Designing a nanobody against Sentrin-specific protease 1

The target is Sentrin-specific protease 1 from the aphid Schizaphis graminum, possibly a single domain of it. All structures and binding outcomes here come from prediction, and none from an assay.

Target sequence: MKNVFAYDKLIIPTLLKGNHWTFTAVNIKSRSITLYDSLKSSFYEDQIHLLVEFLNEAYNKYEKPDVEQKLQWILNFGDSPLQYNTYDCGVFTCTNAKHVLLEKPLYYTQEDAPLLRHRITYEVLHNILLPTPDSP

Starting nanobody: QVQLQESGGGLVQAGGSLRLSCAASGITSSNRAMAWYRQTPGKQRERIAIIYSDGDTKYVDSVKGRFTISRDDAKNTMYLQMNSLIPEDTAVYYCNLLTPERGIIEMFWGRGTQVTVSS

Here is the predicted structure of the unmutated complex.
Amino acid sequence: MKNVFAYDKLIIPTLLKGNHWTFTAVNIKSRSITLYDSLKSSFYEDQIHLLVEFLNEAYNKYEKPDVEQKLQWILNFGDSPLQYNTYDCGVFTCTNAKHVLLEKPLYYTQEDAPLLRHRITYEVLHNILLPTPDSP
Amino acid sequence: QVQLQESGGGLVQAGGSLRLSCAASGITSSNRAMAWYRQTPGKQRERIAIIYSDGDTKYVDSVKGRFTISRDDAKNTMYLQMNSLIPEDTAVYYCNLLTPERGIIEMFWGRGTQVTVSS
Repeated sequence: MKNVFAYDKLIIPTLLKGNHWTFTAVNIKSRSITLYDSLKSSFYEDQIHLLVEFLNEAYNKYEKPDVEQKLQWILNFGDSPLQYNTYDCGVFTCTNAKHVLLEKPLYYTQEDAPLLRHRITYEVLHNILLPTPDSP
Repeated sequence: QVQLQESGGGLVQAGGSLRLSCAASGITSSNRAMAWYRQTPGKQRERIAIIYSDGDTKYVDSVKGRFTISRDDAKNTMYLQMNSLIPEDTAVYYCNLLTPERGIIEMFWGRGTQVTVSS
């Protein structure tokens, strides 16, 4: 078992409608949920509903509050660069997650996707992480 | 304060129908996702139907085609029409609401209503 409330942050990759990758970051201490979606789709309600249910149940199960507490979560939408095609959502999701986890800004565009795809491939093949681009 | 109250449960024979209602109080807007869950003893609650803020719906496969979620925003009431009931549908049914107020979200639960389907 894992008590997710023992961690600072959760990174949750999410497949919307079976064909579009996004990810959701949860900051446990600030009670914030941030959705990073390169297509800015409107289909997030189901994912947020299920996530909040999970987090609230995990809180009651593992933190065992003396009195049932109302948990409030802050929903934010992350500043993901916009995706203009139908096939790069994985590149955006991986890059967004890497940058968010490493606390680096999301200063890239669709034009960068071929380079980022190549860098991700290299990182996977060699089991390493390359330095993140800091500048536009 | 948001409060949810279910009604309409009871004992019904297999093949029968029931309509559950969930009255919500303490809410100011109809732009909310609402859902029905059910729970049998010893198992975790299962979300079986949801109606989103835009009116779209989603169901788990075990109830699809038999159950219909709907809502009446003028009455702040959500419904679950349950047709062709089978003994597997026996459970406590819970109303659920997620409030998205100015980026702050909170989940609320009703007290539950028992549905028992006899063979």

Numbering runs sequentially along each chain, without an antibody scheme. The nanobody's framework and CDR2 sit against a target helix bearing Glu45, Asp46, His49, Val52 and Glu53. Its CDR3 touches that helix and also pairs, backbone to backbone, with a target strand at Trp73 and Leu75. Each design makes substitutions in the nanobody and is compared with the parent, the best design so far.

What happens with p.Leu98Asp and p.Gly103Leu, both in CDR3?

Computed binding goes down sharply, and no reliable pose emerges. The parent's Leu98 rests on target His49 and Val52, while Gly103 makes a backbone hydrogen bond with target Leu75. Burying aspartate's charge there could be costly, though either substitution may be responsible.

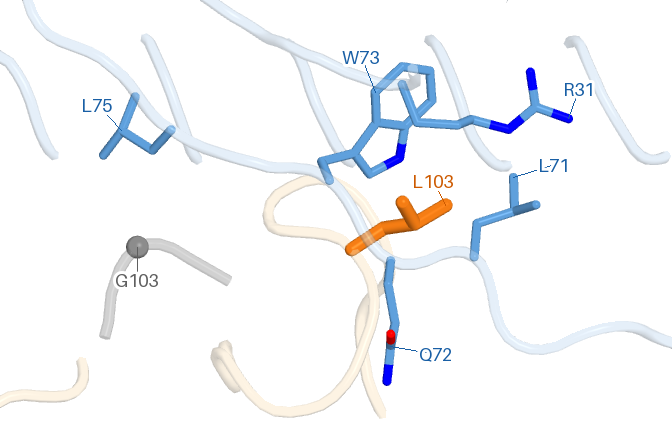
p.Gly103Leu on the parent's pose near target Gln72, Trp73 and Leu75, with the old side chain gray, the new orange and target residues blue. The close-ups each come from a single predicted structure, whose polar contacts are dashed; the text counts only contacts that most of the models share.

How does p.Lys58Trp in CDR2 fare alongside p.Leu98Pro?

The pair is strongly disfavored by the calculation, which cannot place the nanobody with confidence. Tryptophan cannot keep Lys58's salt bridge to target Asp46. Proline shortens the side chain facing target His49 and may distort CDR3.

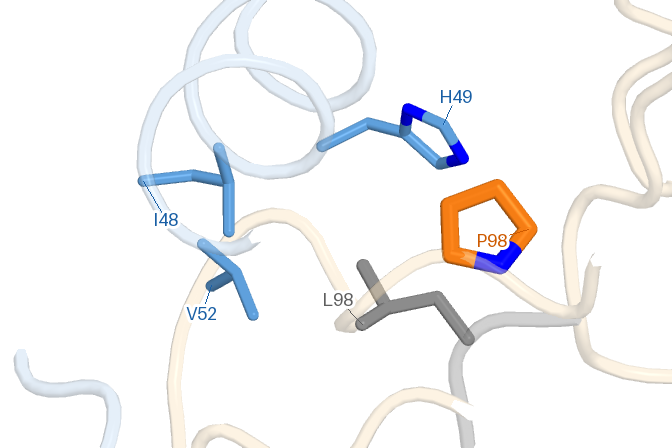
p.Leu98Pro on the parent's pose, beside target Ile48, His49 and Val52.

What about p.Ser53Glu in CDR2 with p.Ile105Phe in CDR3?

Predicted affinity is far lower, and the pose is uncertain. Ser53 hydrogen-bonds to target Glu45, which would probably repel a glutamate. Ile105 lies against target Trp73 and Leu75, where a rigid ring may fit less well.

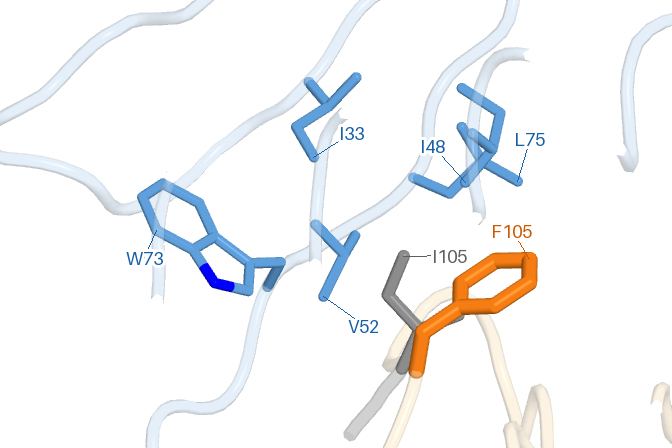
p.Ile105Phe on the parent's pose, among target Val52, Trp73 and Leu75.

Where do p.Met34Val in CDR1 and p.Tyr52Phe in CDR2 lead?

They lead to much lower predicted affinity, without a dependable pose. Phenylalanine keeps the ring that lies on target Glu45 and Asp46 but lacks tyrosine's hydrogen-bonding hydroxyl. Met34 has no lasting target contact, so any harm from valine would presumably come through the nanobody's fold.

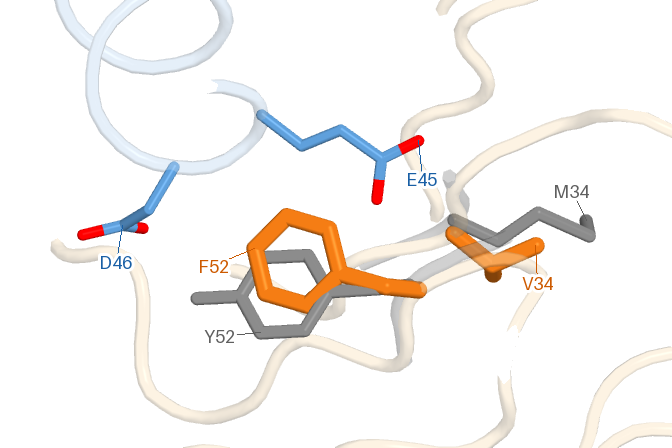
p.Tyr52Phe and p.Met34Val on the parent's pose, with target Glu45 and Asp46.

What follows from p.Tyr52Trp and p.Ile105Tyr?

Computed binding drops steeply, leaving the placement unresolved. Both side chains grow, one against target Glu45 and Asp46 and the other against target Trp73 and Leu75. Crowding at either site is a plausible cause.

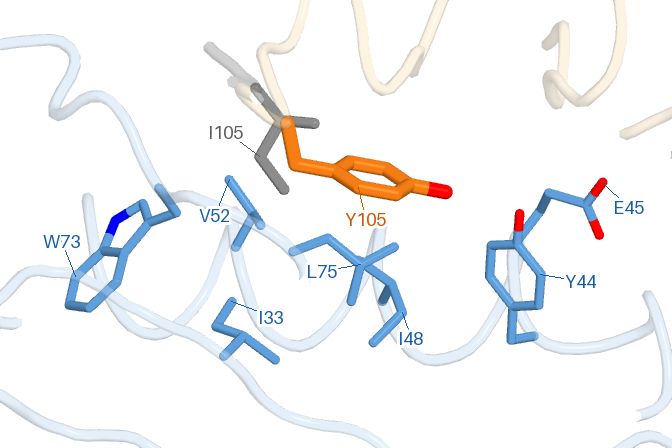
p.Ile105Tyr with target Ile48, Val52, Trp73 and Leu75.

How does the calculation treat p.Ile50Trp in CDR2 with p.Leu98Asn?

It disfavors them heavily and settles on no convincing pose. Ile50 and Leu98 both give target His49 a nonpolar surface to rest on. Tryptophan may be too large for that role, and asparagine too polar.

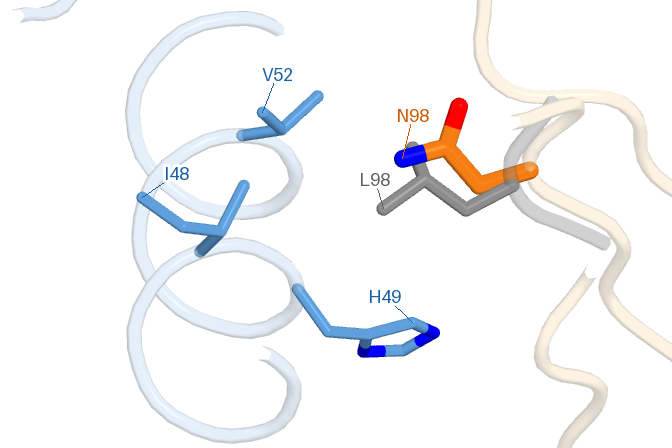
p.Leu98Asn on the parent's pose, near target His49 and Val52.

What comes of pairing p.Tyr52Phe with p.Gly103Arg?

Predicted affinity is higher, and this design becomes the parent. Phe52 still lies against target Glu45 and Asp46, although the hydrogen bond to Asp46 is gone. Arg103 keeps the backbone bond to target Leu75 and adds packing against it, plausibly through its long stem. That packing may explain the gain, but neither substitution is tested alone. The result also suggests that valine at 34 was the problem in the earlier Phe52 design.

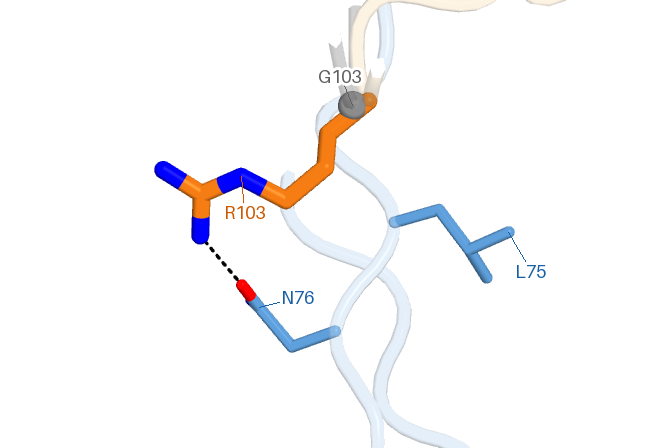
p.Gly103Arg beside target Leu75 and Asn76.

What do p.Ser53Tyr and p.Arg103Leu do?

Computed binding goes down a long way, with no trustworthy pose. Tyrosine puts a large ring where the small Ser53 bonds to target Glu45. Leucine replaces the flexible arginine at target Leu75 with a shorter, branched group that may suit the strand's edge poorly.

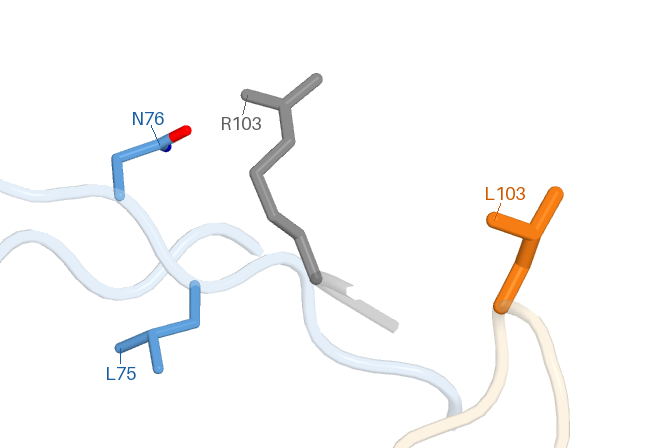
p.Arg103Leu on the parent's pose, with target Leu75 and Asn76.

How about p.Ile50His with p.Glu106Gln in CDR3?

This design is strongly disfavored by the calculation, and its docking is unclear. Histidine brings a polar ring to Ile50's nonpolar contact with target His49. Glutamine could still hydrogen-bond to target Gln72 as Glu106 does, but loses a negative charge that may suit nearby target Lys70.

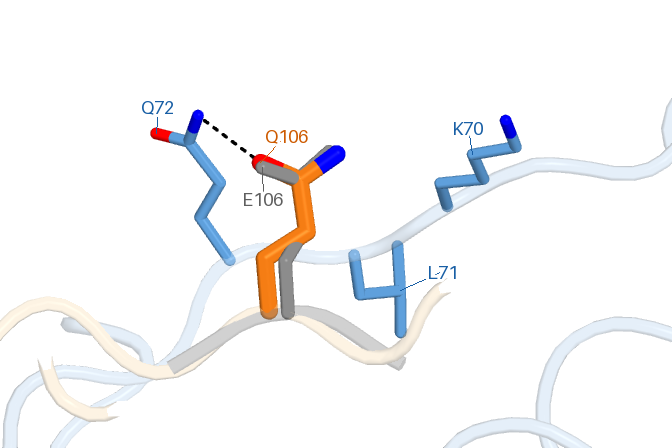
p.Glu106Gln with target Lys70, Leu71 and Gln72.

What is the effect of p.Arg103Lys and p.Ile105Glu?

Predicted affinity falls far below the parent's, and no pose is well supported. Both positions pair with the target strand and rest on its Leu75. Lysine preserves arginine's charge and much of its reach, so the likelier cause is glutamate on a hydrophobic surface.

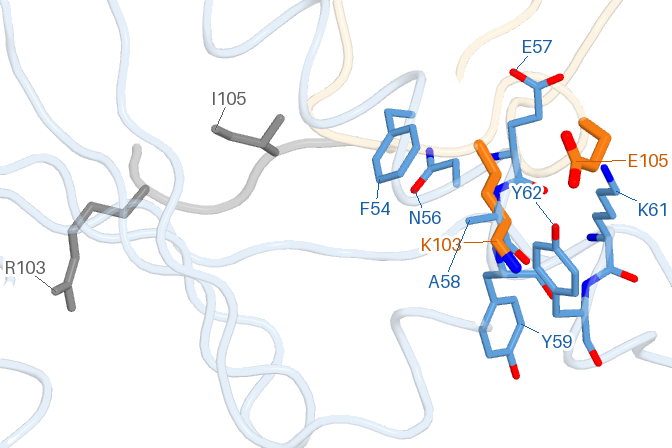
p.Ile105Glu and p.Arg103Lys on the parent's pose, with target Asn56, Glu57 and Lys61 among those drawn.

How do p.Ala33Leu in CDR1 and p.Phe52Tyr perform?

Computed binding is much weaker, and the complex is poorly defined. Tyr52 already sits against target Glu45 and Asp46 in the starting design, so suspicion falls on leucine. Ala33 makes no consistent target contact, but a larger residue might crowd its neighbors.

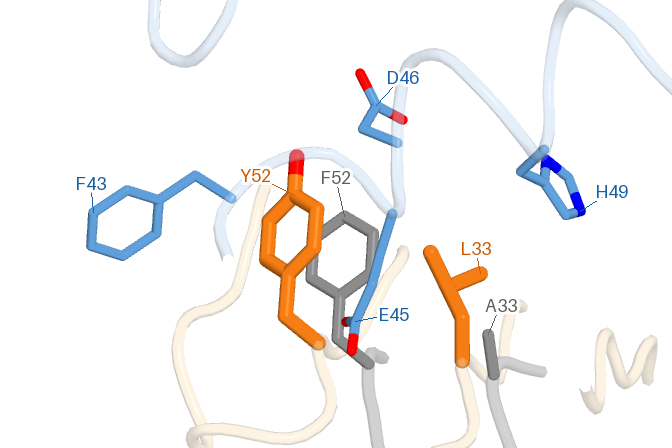
p.Phe52Tyr and p.Ala33Leu with target Glu45, Asp46 and His49.

What results from p.Glu106Ala and p.Met107Thr in CDR3?

The calculation disfavors them by a wide margin and offers no firm pose. Alanine cannot reproduce Glu106's hydrogen bond to target Gln72. Threonine is probably too short to span target His49, Val52 and Glu53 as Met107 does.

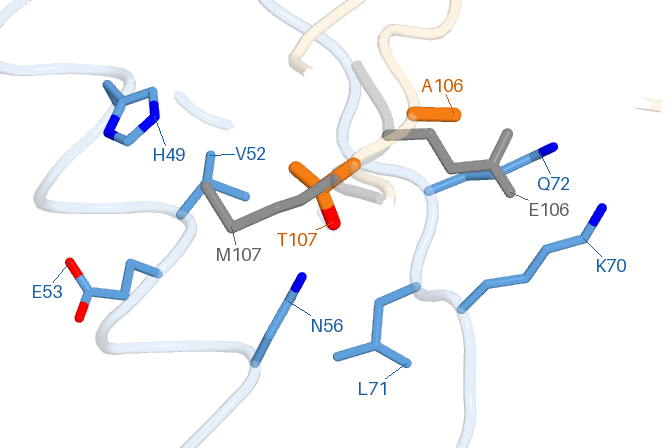
p.Met107Thr and p.Glu106Ala on the parent's pose, with target His49, Val52, Glu53, Lys70 and Gln72.

And p.Ala33Asn together with p.Arg103Trp?

Predicted affinity is far lower, with the nanobody's position in doubt. Position 33 again grows, though its contacts offer no explanation. Tryptophan's bulk might disturb the backbone pairing that Arg103 makes with target Leu75.

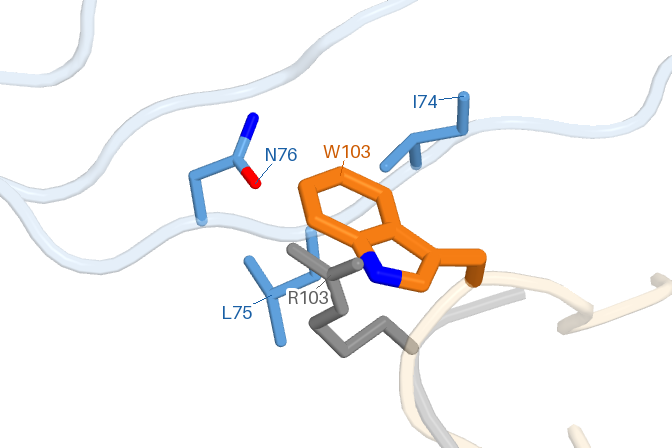
p.Arg103Trp on the parent's pose, beside target Ile74, Leu75 and Asn76.

What happens when p.Ala35Gln in CDR1 accompanies p.Ile105Leu?

Computed binding goes down greatly, and no credible pose remains. Ala35 only grazes target His49, so glutamine may lack room. Leucine stays hydrophobic but gives up isoleucine's branching near the backbone, which suits strand pairing like that with target Trp73.

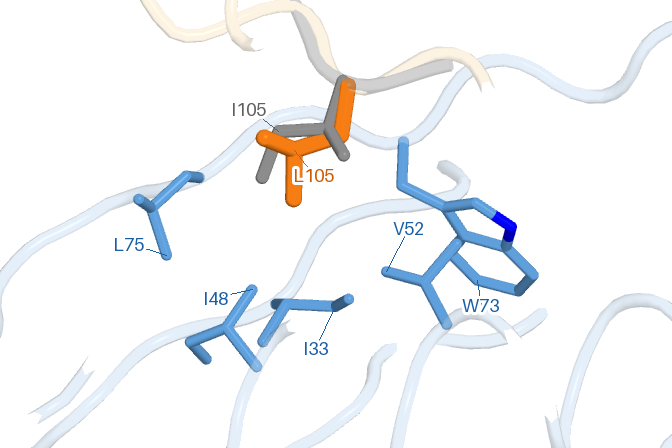
p.Ile105Leu among target Val52, Trp73 and Leu75.

What do p.Asn31Tyr in CDR1 and p.Pro100Ile in CDR3 bring?

The pair is favored by the calculation and becomes the parent. Neither old residue holds a steady target contact. Tyr31 now lies against target Glu45 and hydrogen-bonds to it, while Ile100 just brushes target Leu75. Elsewhere Ser53 loses its bonds to target Glu45, and Ile105 gains a contact with target Val52 as Leu98 loses one. Tyrosine's reach looks useful, though removing proline may also help the loop settle.

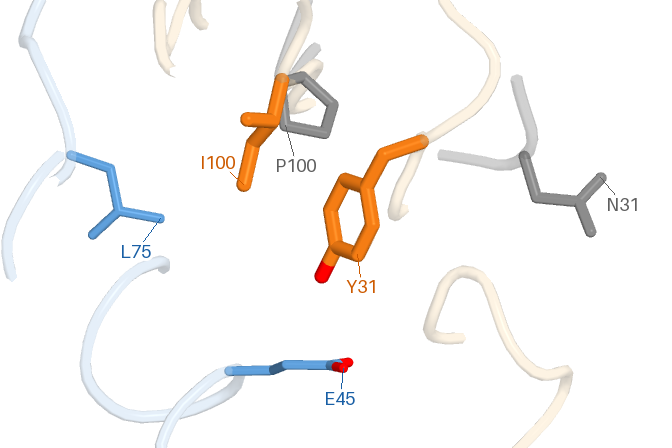
p.Asn31Tyr and p.Pro100Ile with target Glu45 and Leu75, the old binder laid onto the new pose.

How do p.Lys58Glu and p.Ile104Leu in CDR3 compare with the parent?

Predicted affinity is about the same, so the parent stays. Glu58 exchanges the salt bridge to target Asp46 for one to target Lys17, while sitting near Asp46's like charge. The new attraction may offset those costs. Leu104 rests on target Gln72 just as isoleucine does.

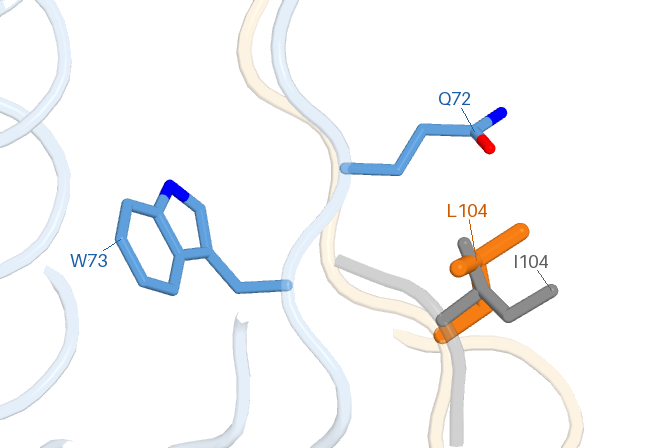
p.Ile104Leu beside target Gln72 and Trp73.

The best design overall carries p.Asn31Tyr, p.Tyr52Phe, p.Pro100Ile and p.Gly103Arg. Its predicted affinity is far higher than that of the start, and the modelled interface is moderately confident.

Final nanobody: QVQLQESGGGLVQAGGSLRLSCAASGITSSYRAMAWYRQTPGKQRERIAIIFSDGDTKYVDSVKGRFTISRDDAKNTMYLQMNSLIPEDTAVYYCNLLTIERRIIEMFWGRGTQVTVSS

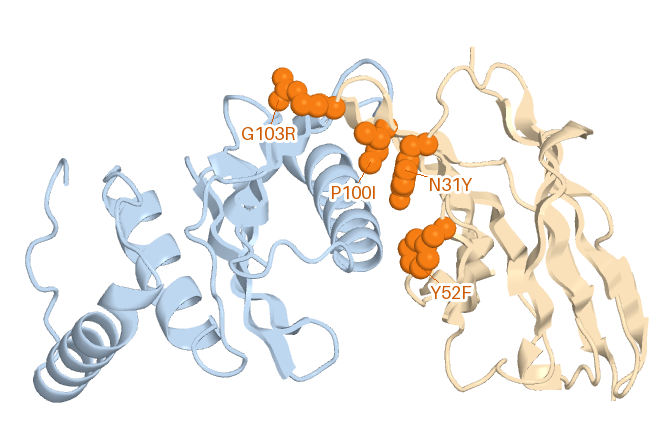
The final complex, target pale blue and binder pale orange, with side chains that differ from the start as orange spheres.

What does this target want from a binder?

Along the helix, the predictions favor nonpolar side chains around target His49 and Val52, supplied by the nanobody's Ile50, Leu98, Ile105 and Met107. Binder Tyr37 and Asn96 add hydrogen bonds to target Glu53 and His49, respectively. The target's acidic Glu45 and Asp46 suit aromatic rings at binder positions 31 and 52. Binder Arg47 and Lys58 form salt bridges with target Asp46, as binder Arg45 does with target Glu57, though Lys58 appears replaceable.

Along the strand, the predictions favor backbone pairing through binder Arg103 and Ile105, with their side chains near target Leu75. Target Gln72 takes a hydrogen bond from binder Glu106 and accepts isoleucine or leucine at 104.

The predictions argue against enlarging binder Ala33 or Ala35, shortening Met107, or replacing Met34, Ile50, Leu98 or Ile105, especially by putting charge on the hydrophobic contacts. Because every design changes two positions, these cautions remain inferences about the individual residues.